# Side-chain swaps in a minibinder against a Rhodococcus thioesterase

The target, a thioesterase from Rhodococcus: MTNAMKLTYNDVRELAPLLHGTVDASTTDGNGHMNVRHFYGAAVTAADTMLESVGVDDEYRGIRQMGAFAAEHHIRYFAEMNLGDRYSAHGLWLDRTSRAGHFMVFVLNATTRTLACSLELMVVNVSLTSRKPEPFPADVTARIDAGITELSRLDWSASISRSMRVRQSA

The starting design, a 66-residue minibinder: EPEFDMHIVIDMSEEDGNMVFDFNARYLDADGDTGEFDGRVILDEDDVDFEDAFEDVFDDIFDFFF

Predicted structure:
Amino acid sequence: MTNAMKLTYNDVRELAPLLHGTVDASTTDGNGHMNVRHFYGAAVTAADTMLESVGVDDEYRGIRQMGAFAAEHHIRYFAEMNLGDRYSAHGLWLDRTSRAGHFMVFVLNATTRTLACSLELMVVNVSLTSRKPEPFPADVTARIDAGITELSRLDWSASISRSMRVRQSA
Amino acid sequence: EPEFDMHIVIDMSEEDGNMVFDFNARYLDADGDTGEFDGRVILDEDDVDFEDAFEDVFDDIFDFFF
């Protein structure tokens, strides 16, 4: 009995999409495959959307004088995407401390019904005035916690491969 | 199972009032070949846009591979 601990397209598709796209000629290499750099670009755009949704946006930097930087990236590419393929990106908060957030972004190919890419991120909150890690404000952590609560509702959450854990500064 | 796997870790510290970011990137490609890159980004006391500095580093990494 092989557990089916592998994430599938149908599992990840349960998450609300953060963006959609279609592979066009401007994002393909000479063989008609989407250039891997543009996969990464789509995943990062989705990650920015996740951060903005919890309050880490332009005003966070410009007014609150804080920023989140990605202290750890784990990029995995599972399948190519071809010219004309339709894709979407999806996000999921996994865990946090007072100063760090841990989340995943997945890129799905809707045309082939495959998981094309995953991006695991650990971000650290930094004060732009002290230039040191500092706790997220309470409103931000409340929104991250709401996202983490969503994780507990997913039947497939045990299939998420994690390569990092939240950590204190050391 | 992944065709390409890359793990990047960035340690942040402070030296002489500057923010210092030391990064290590490890990769495994579809042929089973592995590799590792190290680097360092230093932001002086007048520079507060560390996200932009990292975008340049990540662009260089991805240009190397792709």

The site centers on a target strand running from Gly67 to Tyr77. The binder's first strand pairs with it through backbone hydrogen bonds to Ala71, His73, Ile75 and Tyr77. The binder's helix lies across the target's Phe69 and His73 and reaches Val36, Arg37 and Tyr40 on a target helix. The target's Arg61, Leu128, Arg131 and Pro133 lie toward one end of the site.

Every structure and outcome here comes from computer prediction, and none is measured. Each candidate is built on the working design, the best so far, and compared with it.

## F4S and D44A

Problem: What happens when the binder gives up a ring in its first strand and a charge in a loop?

Solution: Predicted affinity stays about the same, and neither swap is kept. Ser4 loses the packing of Phe4 against the target's Tyr77 but retains the backbone hydrogen bond, which needs no particular side chain. Ala44, like Asp44, only grazes the target's Arg131.

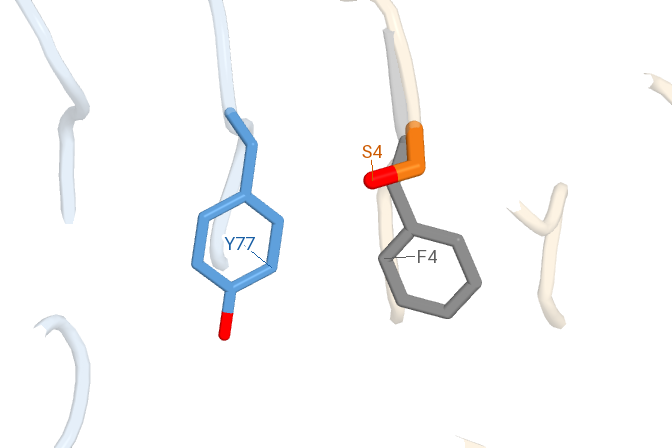
F4S beside the target's Tyr77, with the old side chain gray, the new one orange and target residues blue. In every panel, a dashed line is a polar contact in that particular model; the description keeps to bonds found in a majority of the models.

## F58D and F62E

Problem: How does the binder fare with acids replacing two phenylalanines on its helix?

Solution: The modelled interaction gets weaker, so both swaps are dropped. Phe58 rests on the target's His73 and Phe62 on its Tyr40, whereas neither acid holds a steady contact, and the binder shifts position. Carboxylates favor water and probably make poor substitutes for rings on this surface.

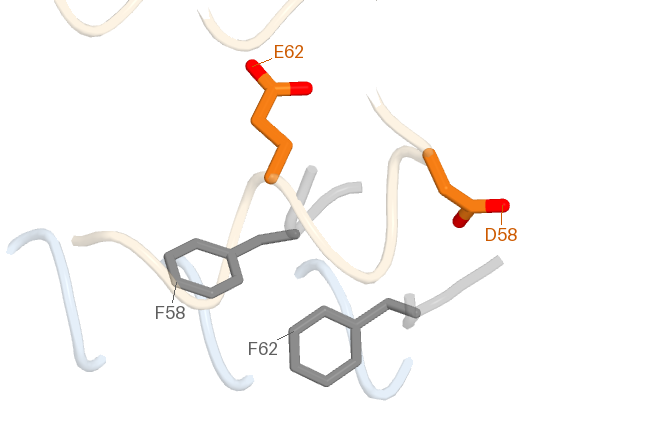
F62E and F58D, with the old binder laid onto the new pose and no target residue close enough to draw.

## Y27M

Problem: What does methionine do in place of tyrosine in the binder's second strand?

Solution: Predicted affinity increases, and Y27M enters the working design. Neither side chain touches the target steadily, so direct contact cannot explain this. Elsewhere, the binder's Pro2, Phe4 and Met6 gain packing on the target's Arg76, Val36 and Ile75 respectively, while its Glu1 loses a salt bridge to the target's Lys6. The first strand may be settling differently.

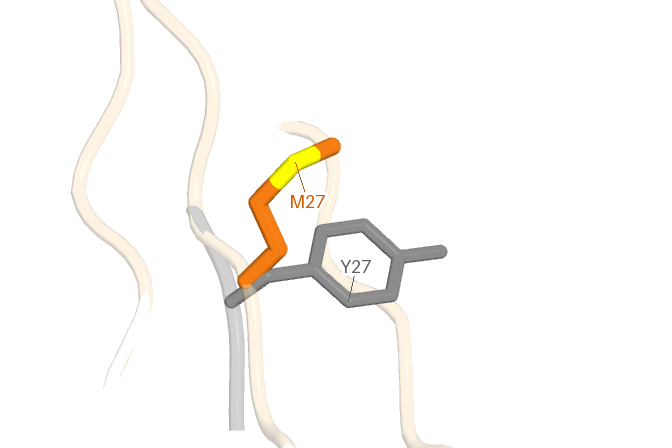
Y27M, with no target residue close enough to draw.

## D5E and M12Q

Problem: What follows from a longer acid and a new amide in the binder's first strand?

Solution: This candidate ranks higher, and both swaps carry forward. Glu5 repeats the contacts of Asp5, hydrogen bonding to the target's His74 and packing on His74 and Arg76. Met12 lies against the target's Val126 and Pro133; Gln12 keeps Pro133 and adds a hydrogen bond to the target's backbone at Arg131. The swaps arrive together, so neither can claim the gain.

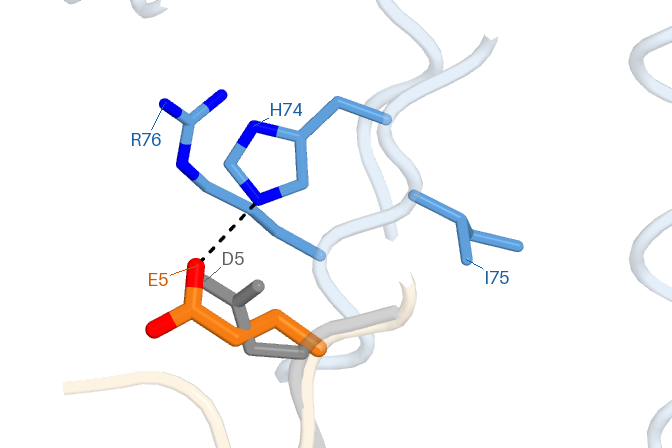
D5E with the target's His74, Ile75 and Arg76.

## I10S

Problem: Can serine stand in for isoleucine at this position in the binder's first strand?

Solution: The swap is predicted to diminish binding and is set aside. Ser10 preserves the backbone bond and packing with the target's Ala71, but loses Ile10's contact with Ala70. A small polar group probably covers this nonpolar patch less well than a branched hydrocarbon.

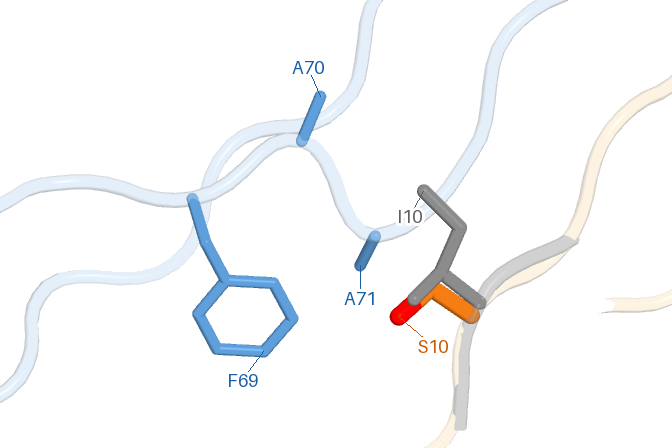
I10S with the target's Phe69, Ala70 and Ala71.

## Q12N

Problem: What is the effect of shortening the binder's amide side chain by one carbon?

Solution: The ranking hardly moves, and Gln12 stays. Asn12 loses the hydrogen bond to the target's Arg131 and only brushes its Pro133. That bond therefore seems dispensable, a caution against crediting it for the earlier gain.

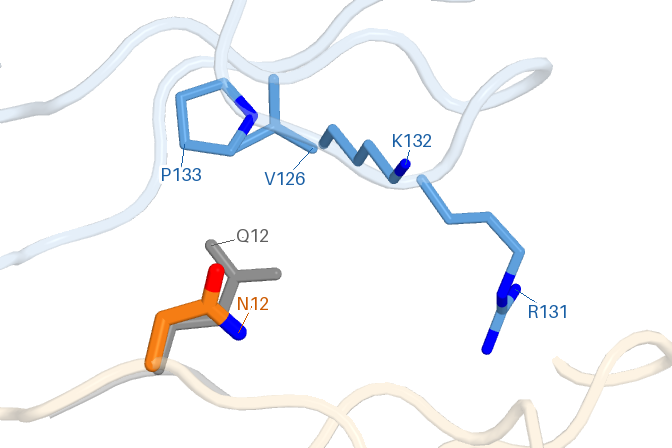
Q12N with the target's Val126, Arg131, Lys132 and Pro133.

## I8V, L43T and D44T

Problem: How does the binder respond to valine in its first strand and threonines where its third strand meets a loop?

Solution: The modelled interaction holds steady, and the working design stands. Val8 keeps both the backbone bond and the packing that Ile8 has with the target's His73. The threonines lose the backbone hydrogen bonds that Leu43 and Asp44 make to the target's Arg131, but the binder's Asp46 forms a salt bridge with that arginine, perhaps compensating.

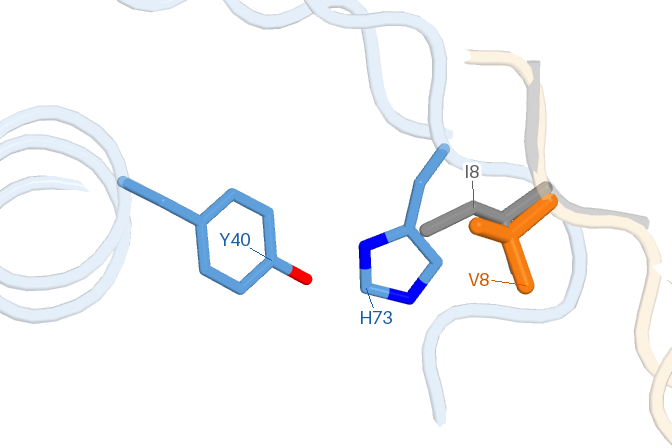
I8V with the target's Tyr40 and His73.

## F62V

Problem: What does valine do in place of this phenylalanine on the binder's helix?

Solution: Predicted affinity decreases, so Phe62 remains. Its ring spans the target's Val36, Arg37 and Tyr40, while Val62 reaches only Arg37. This lone swap suggests that being hydrophobic is not enough here: the side chain also needs breadth.

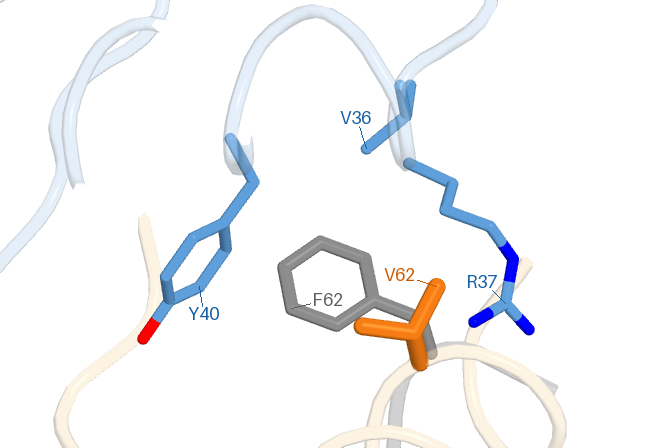
F62V with the target's Val36, Arg37 and Tyr40.

## E1F and D44P

Problem: What comes of a ring at the binder's N-terminus together with proline in a loop?

Solution: The pair ranks lower and is not adopted. Glu1 scarcely meets the target's Phe78, whereas Phe1 lies along Tyr77, Phe78, Ala79 and Glu80. However, the binder's Glu3 loses its backbone bond to the target's Tyr77, and Pro44 loses Asp44's bond to the target's Arg131. Thr44 loses that bond in a candidate with no net cost, so proline's rigidity may matter more, though the two swaps cannot be separated.

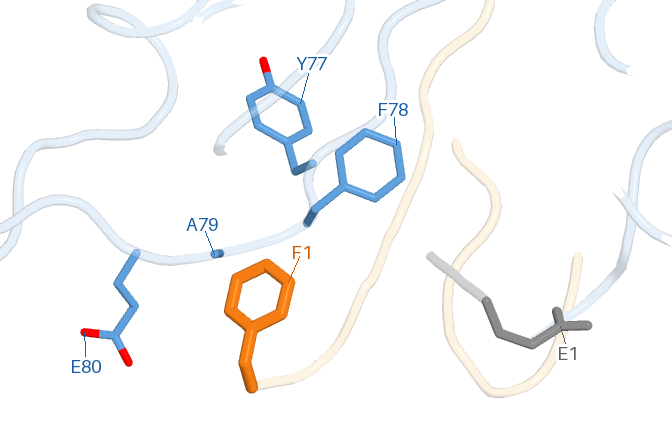
E1F with the target's Tyr77, Phe78, Ala79 and Glu80, the old binder laid onto the new pose.

## F50A

Problem: What happens when a phenylalanine at the start of the binder's helix becomes alanine?

Solution: Predicted binding is essentially unchanged, and the swap is not kept. Phe50 packs against the target's Arg61 and Phe69, while Ala50 makes only glancing contact with Phe69. Evidently a ring can touch the target without contributing much to the prediction.

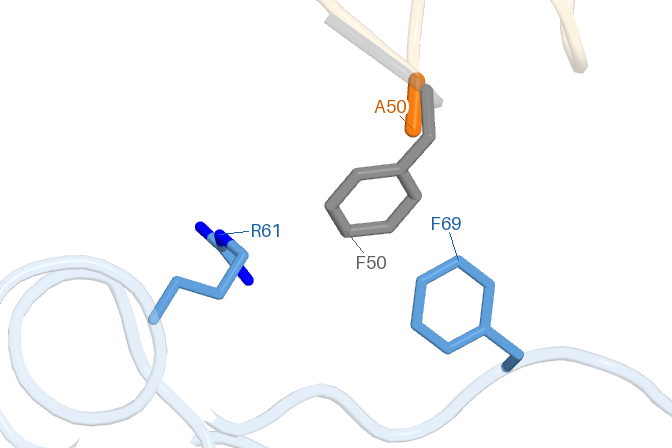
F50A with the target's Arg61 and Phe69.

## V9A, I10L and E14D

Problem: How does the binder take three chemically conservative swaps in its first strand?

Solution: The modelled interaction gets far weaker, and all three are discarded. Ala9 loses Val9's packing on the target's Glu72, and Asp14 loses Glu14's faint contact with its Lys132. Leu10 leaves the target's Ala70 and Ala71, backbone bond included, for Phe69 and Pro133.

The binder shifts, with its Pro2 replacing Glu3 as a backbone partner of the target's Tyr77. Valine and isoleucine branch at the beta carbon and favor strands, so losing both may let the pairing slip, although no single swap can be blamed.

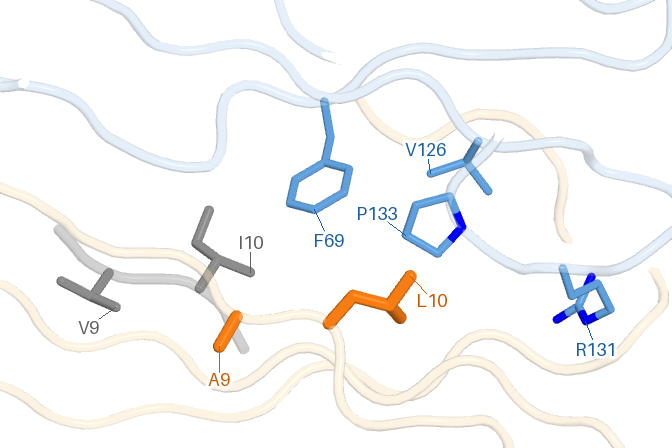
I10L and V9A with the target's Phe69, Val126, Arg131 and Pro133, the old binder laid onto the new pose.

## F21K, E51Y and F62M

Problem: What results from lysine in the binder's second strand, with tyrosine and methionine on its helix?

Solution: Together they are predicted to diminish binding, and none is retained. Lys21 largely gives up Phe21's packing on the target's Phe69. Tyr51 trades Glu51's salt bridge with the target's Arg61 for slight contact with Phe69 and Leu128. Met62 keeps the target's Val36 and Arg37 but, like Val62, misses Tyr40. Any of these losses could contribute.

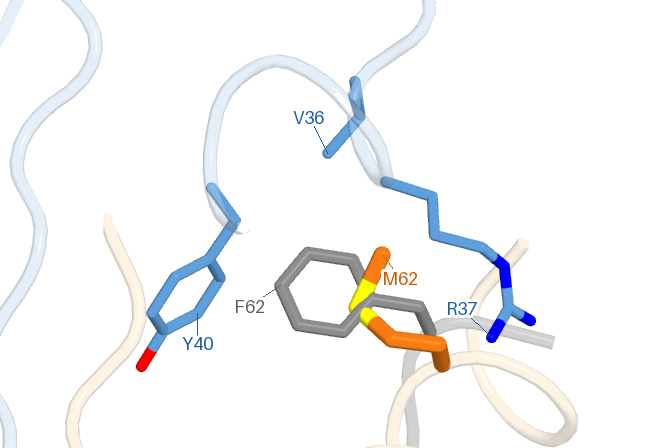
F62M with the target's Val36, Arg37 and Tyr40.

## D44S

Problem: What does serine do in place of aspartate in this binder loop?

Solution: The candidate ranks about level, leaving Asp44 in place. Ser44 makes the same backbone hydrogen bond to the target's Arg131, so the negative charge appears unnecessary. The salt bridge from the binder's Glu51 to the target's Arg61 also disappears without evident cost.

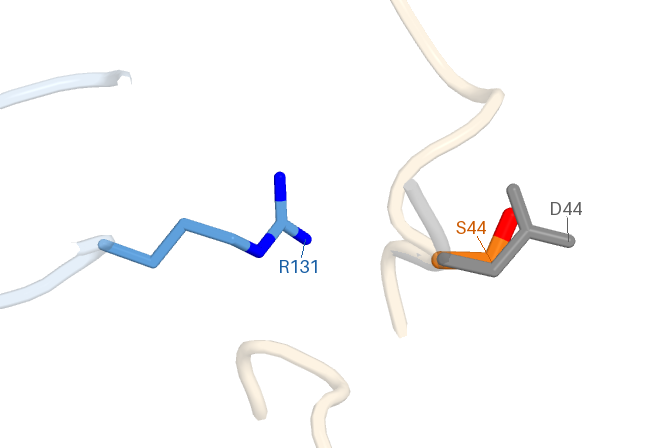
D44S with the target's Arg131.

## H7R

Problem: How does arginine compare with histidine in the middle of the binder's first strand?

Solution: Predicted affinity shows no clear change, and His7 stays. Arg7 replaces a hydrogen bond to the target's Glu72 with a salt bridge and still packs on its His74. The attraction may be offset by the cost of drawing charges out of water and ordering a flexible side chain.

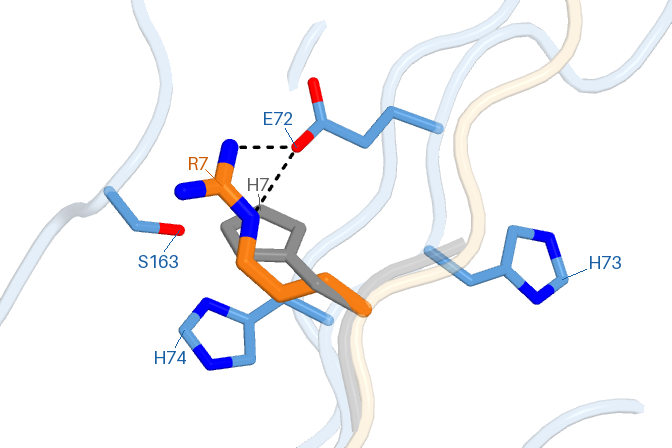
H7R with the target's Glu72, His73, His74 and Ser163.

## Q12E, E45D and D59A

Problem: What happens when the binder gains an acid in its first strand, shortens one in a loop and loses one from its helix?

Solution: Predicted affinity falls, and the working design is unchanged. Glu12 packs on the target's Phe69 instead of Pro133, and its carboxylate cannot donate Gln12's hydrogen bond to the target's Arg131 backbone. Asp45, like Glu45, just skims that arginine. Ala59 loses Asp59's salt bridge to the target's Arg37, and the binder's Glu51 comes near the target's like-charged Asp48. Poorer charge matching is a plausible cause.

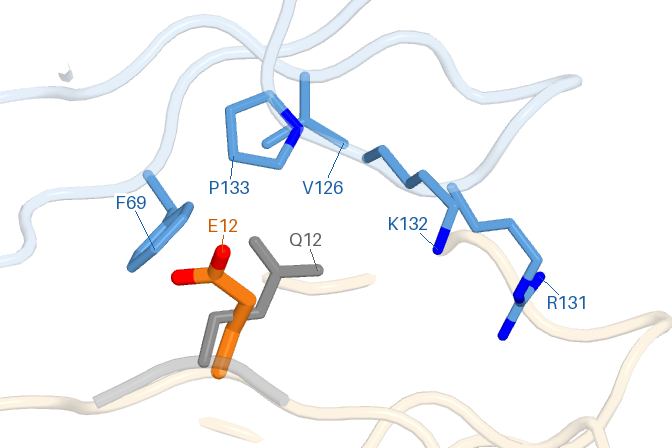
Q12E with the target's Phe69, Val126, Arg131, Lys132 and Pro133.

## E1F, M6I and V48N

Problem: How does the binder fare with an N-terminal ring, isoleucine in its first strand and asparagine in a loop?

Solution: The combination is predicted to boost binding and becomes the working design. Phe1 again covers the target's Tyr77 through Glu80, and the binder's Glu3 again loses its backbone bond. Ile6 keeps Met6's backbone bond to the target's Ile75 and also packs against it.

Val48 has no steady contact, but Asn48 makes a backbone hydrogen bond with the target's Arg61, packs on its Leu128 and hydrogen bonds to its Arg131. An amide suits such polar neighbors. Still, no swap is isolated, and E1F has now appeared in both a gain and a loss.

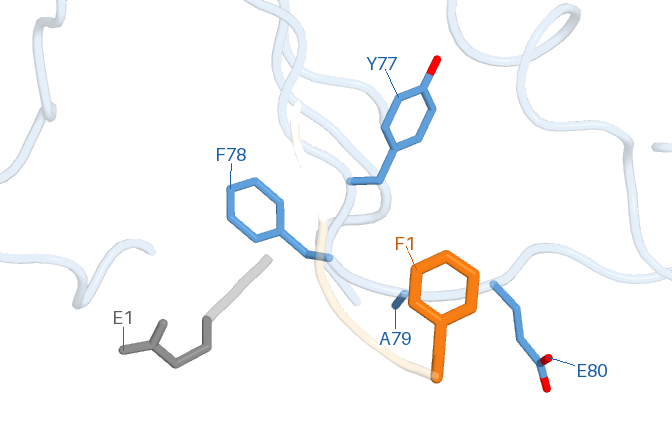
E1F alongside the target's Tyr77, Phe78, Ala79 and Glu80, with the old binder laid onto the new pose.

## The final design and the target's preferences

The best design overall carries E1F, D5E, M6I, M12Q, Y27M and V48N: FPEFEIHIVIDQSEEDGNMVFDFNARMLDADGDTGEFDGRVILDEDDNDFEDAFEDVFDDIFDFFF

It ranks far higher than the starting design, and its interface is predicted with confidence.

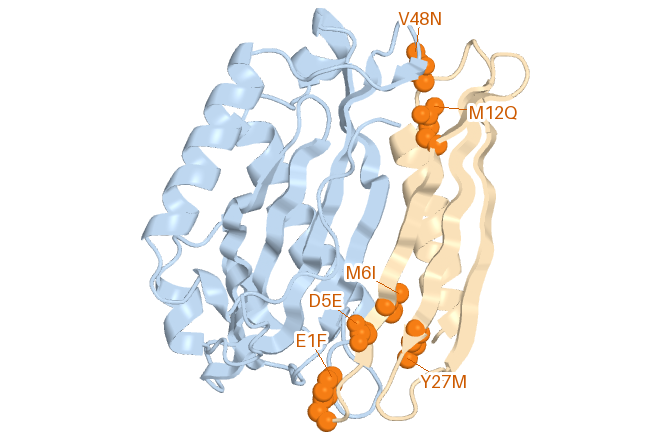
The whole final complex, with the target pale blue, the binder pale orange and side chains that differ from the start as orange spheres.

The predictions favor a binder strand paired with the target's Ala71, His73, Ile75 and Tyr77, using beta-branched hydrophobic residues at binder positions 6, 8, 9 and 10. The clearest side-chain evidence supports Ile10, over the target's Ala70 and Ala71, and Phe62, across its Val36, Arg37 and Tyr40.

Support is less direct for the binder's Phe58 on the target's His73, Phe21 on its Phe69, Asp59 near its Arg37, and Asn48 between its Arg61 and Arg131. Binder position 12 accepts either amide, position 7 takes histidine or arginine, and positions 4, 44 and 50 tolerate small residues.

The predictions disfavor serine at binder position 10, smaller side chains at 62, acids replacing the rings at 58 and 62, and possibly proline at 44. The largest predicted loss accompanies a shift in strand pairing, so that pairing is the first thing to protect.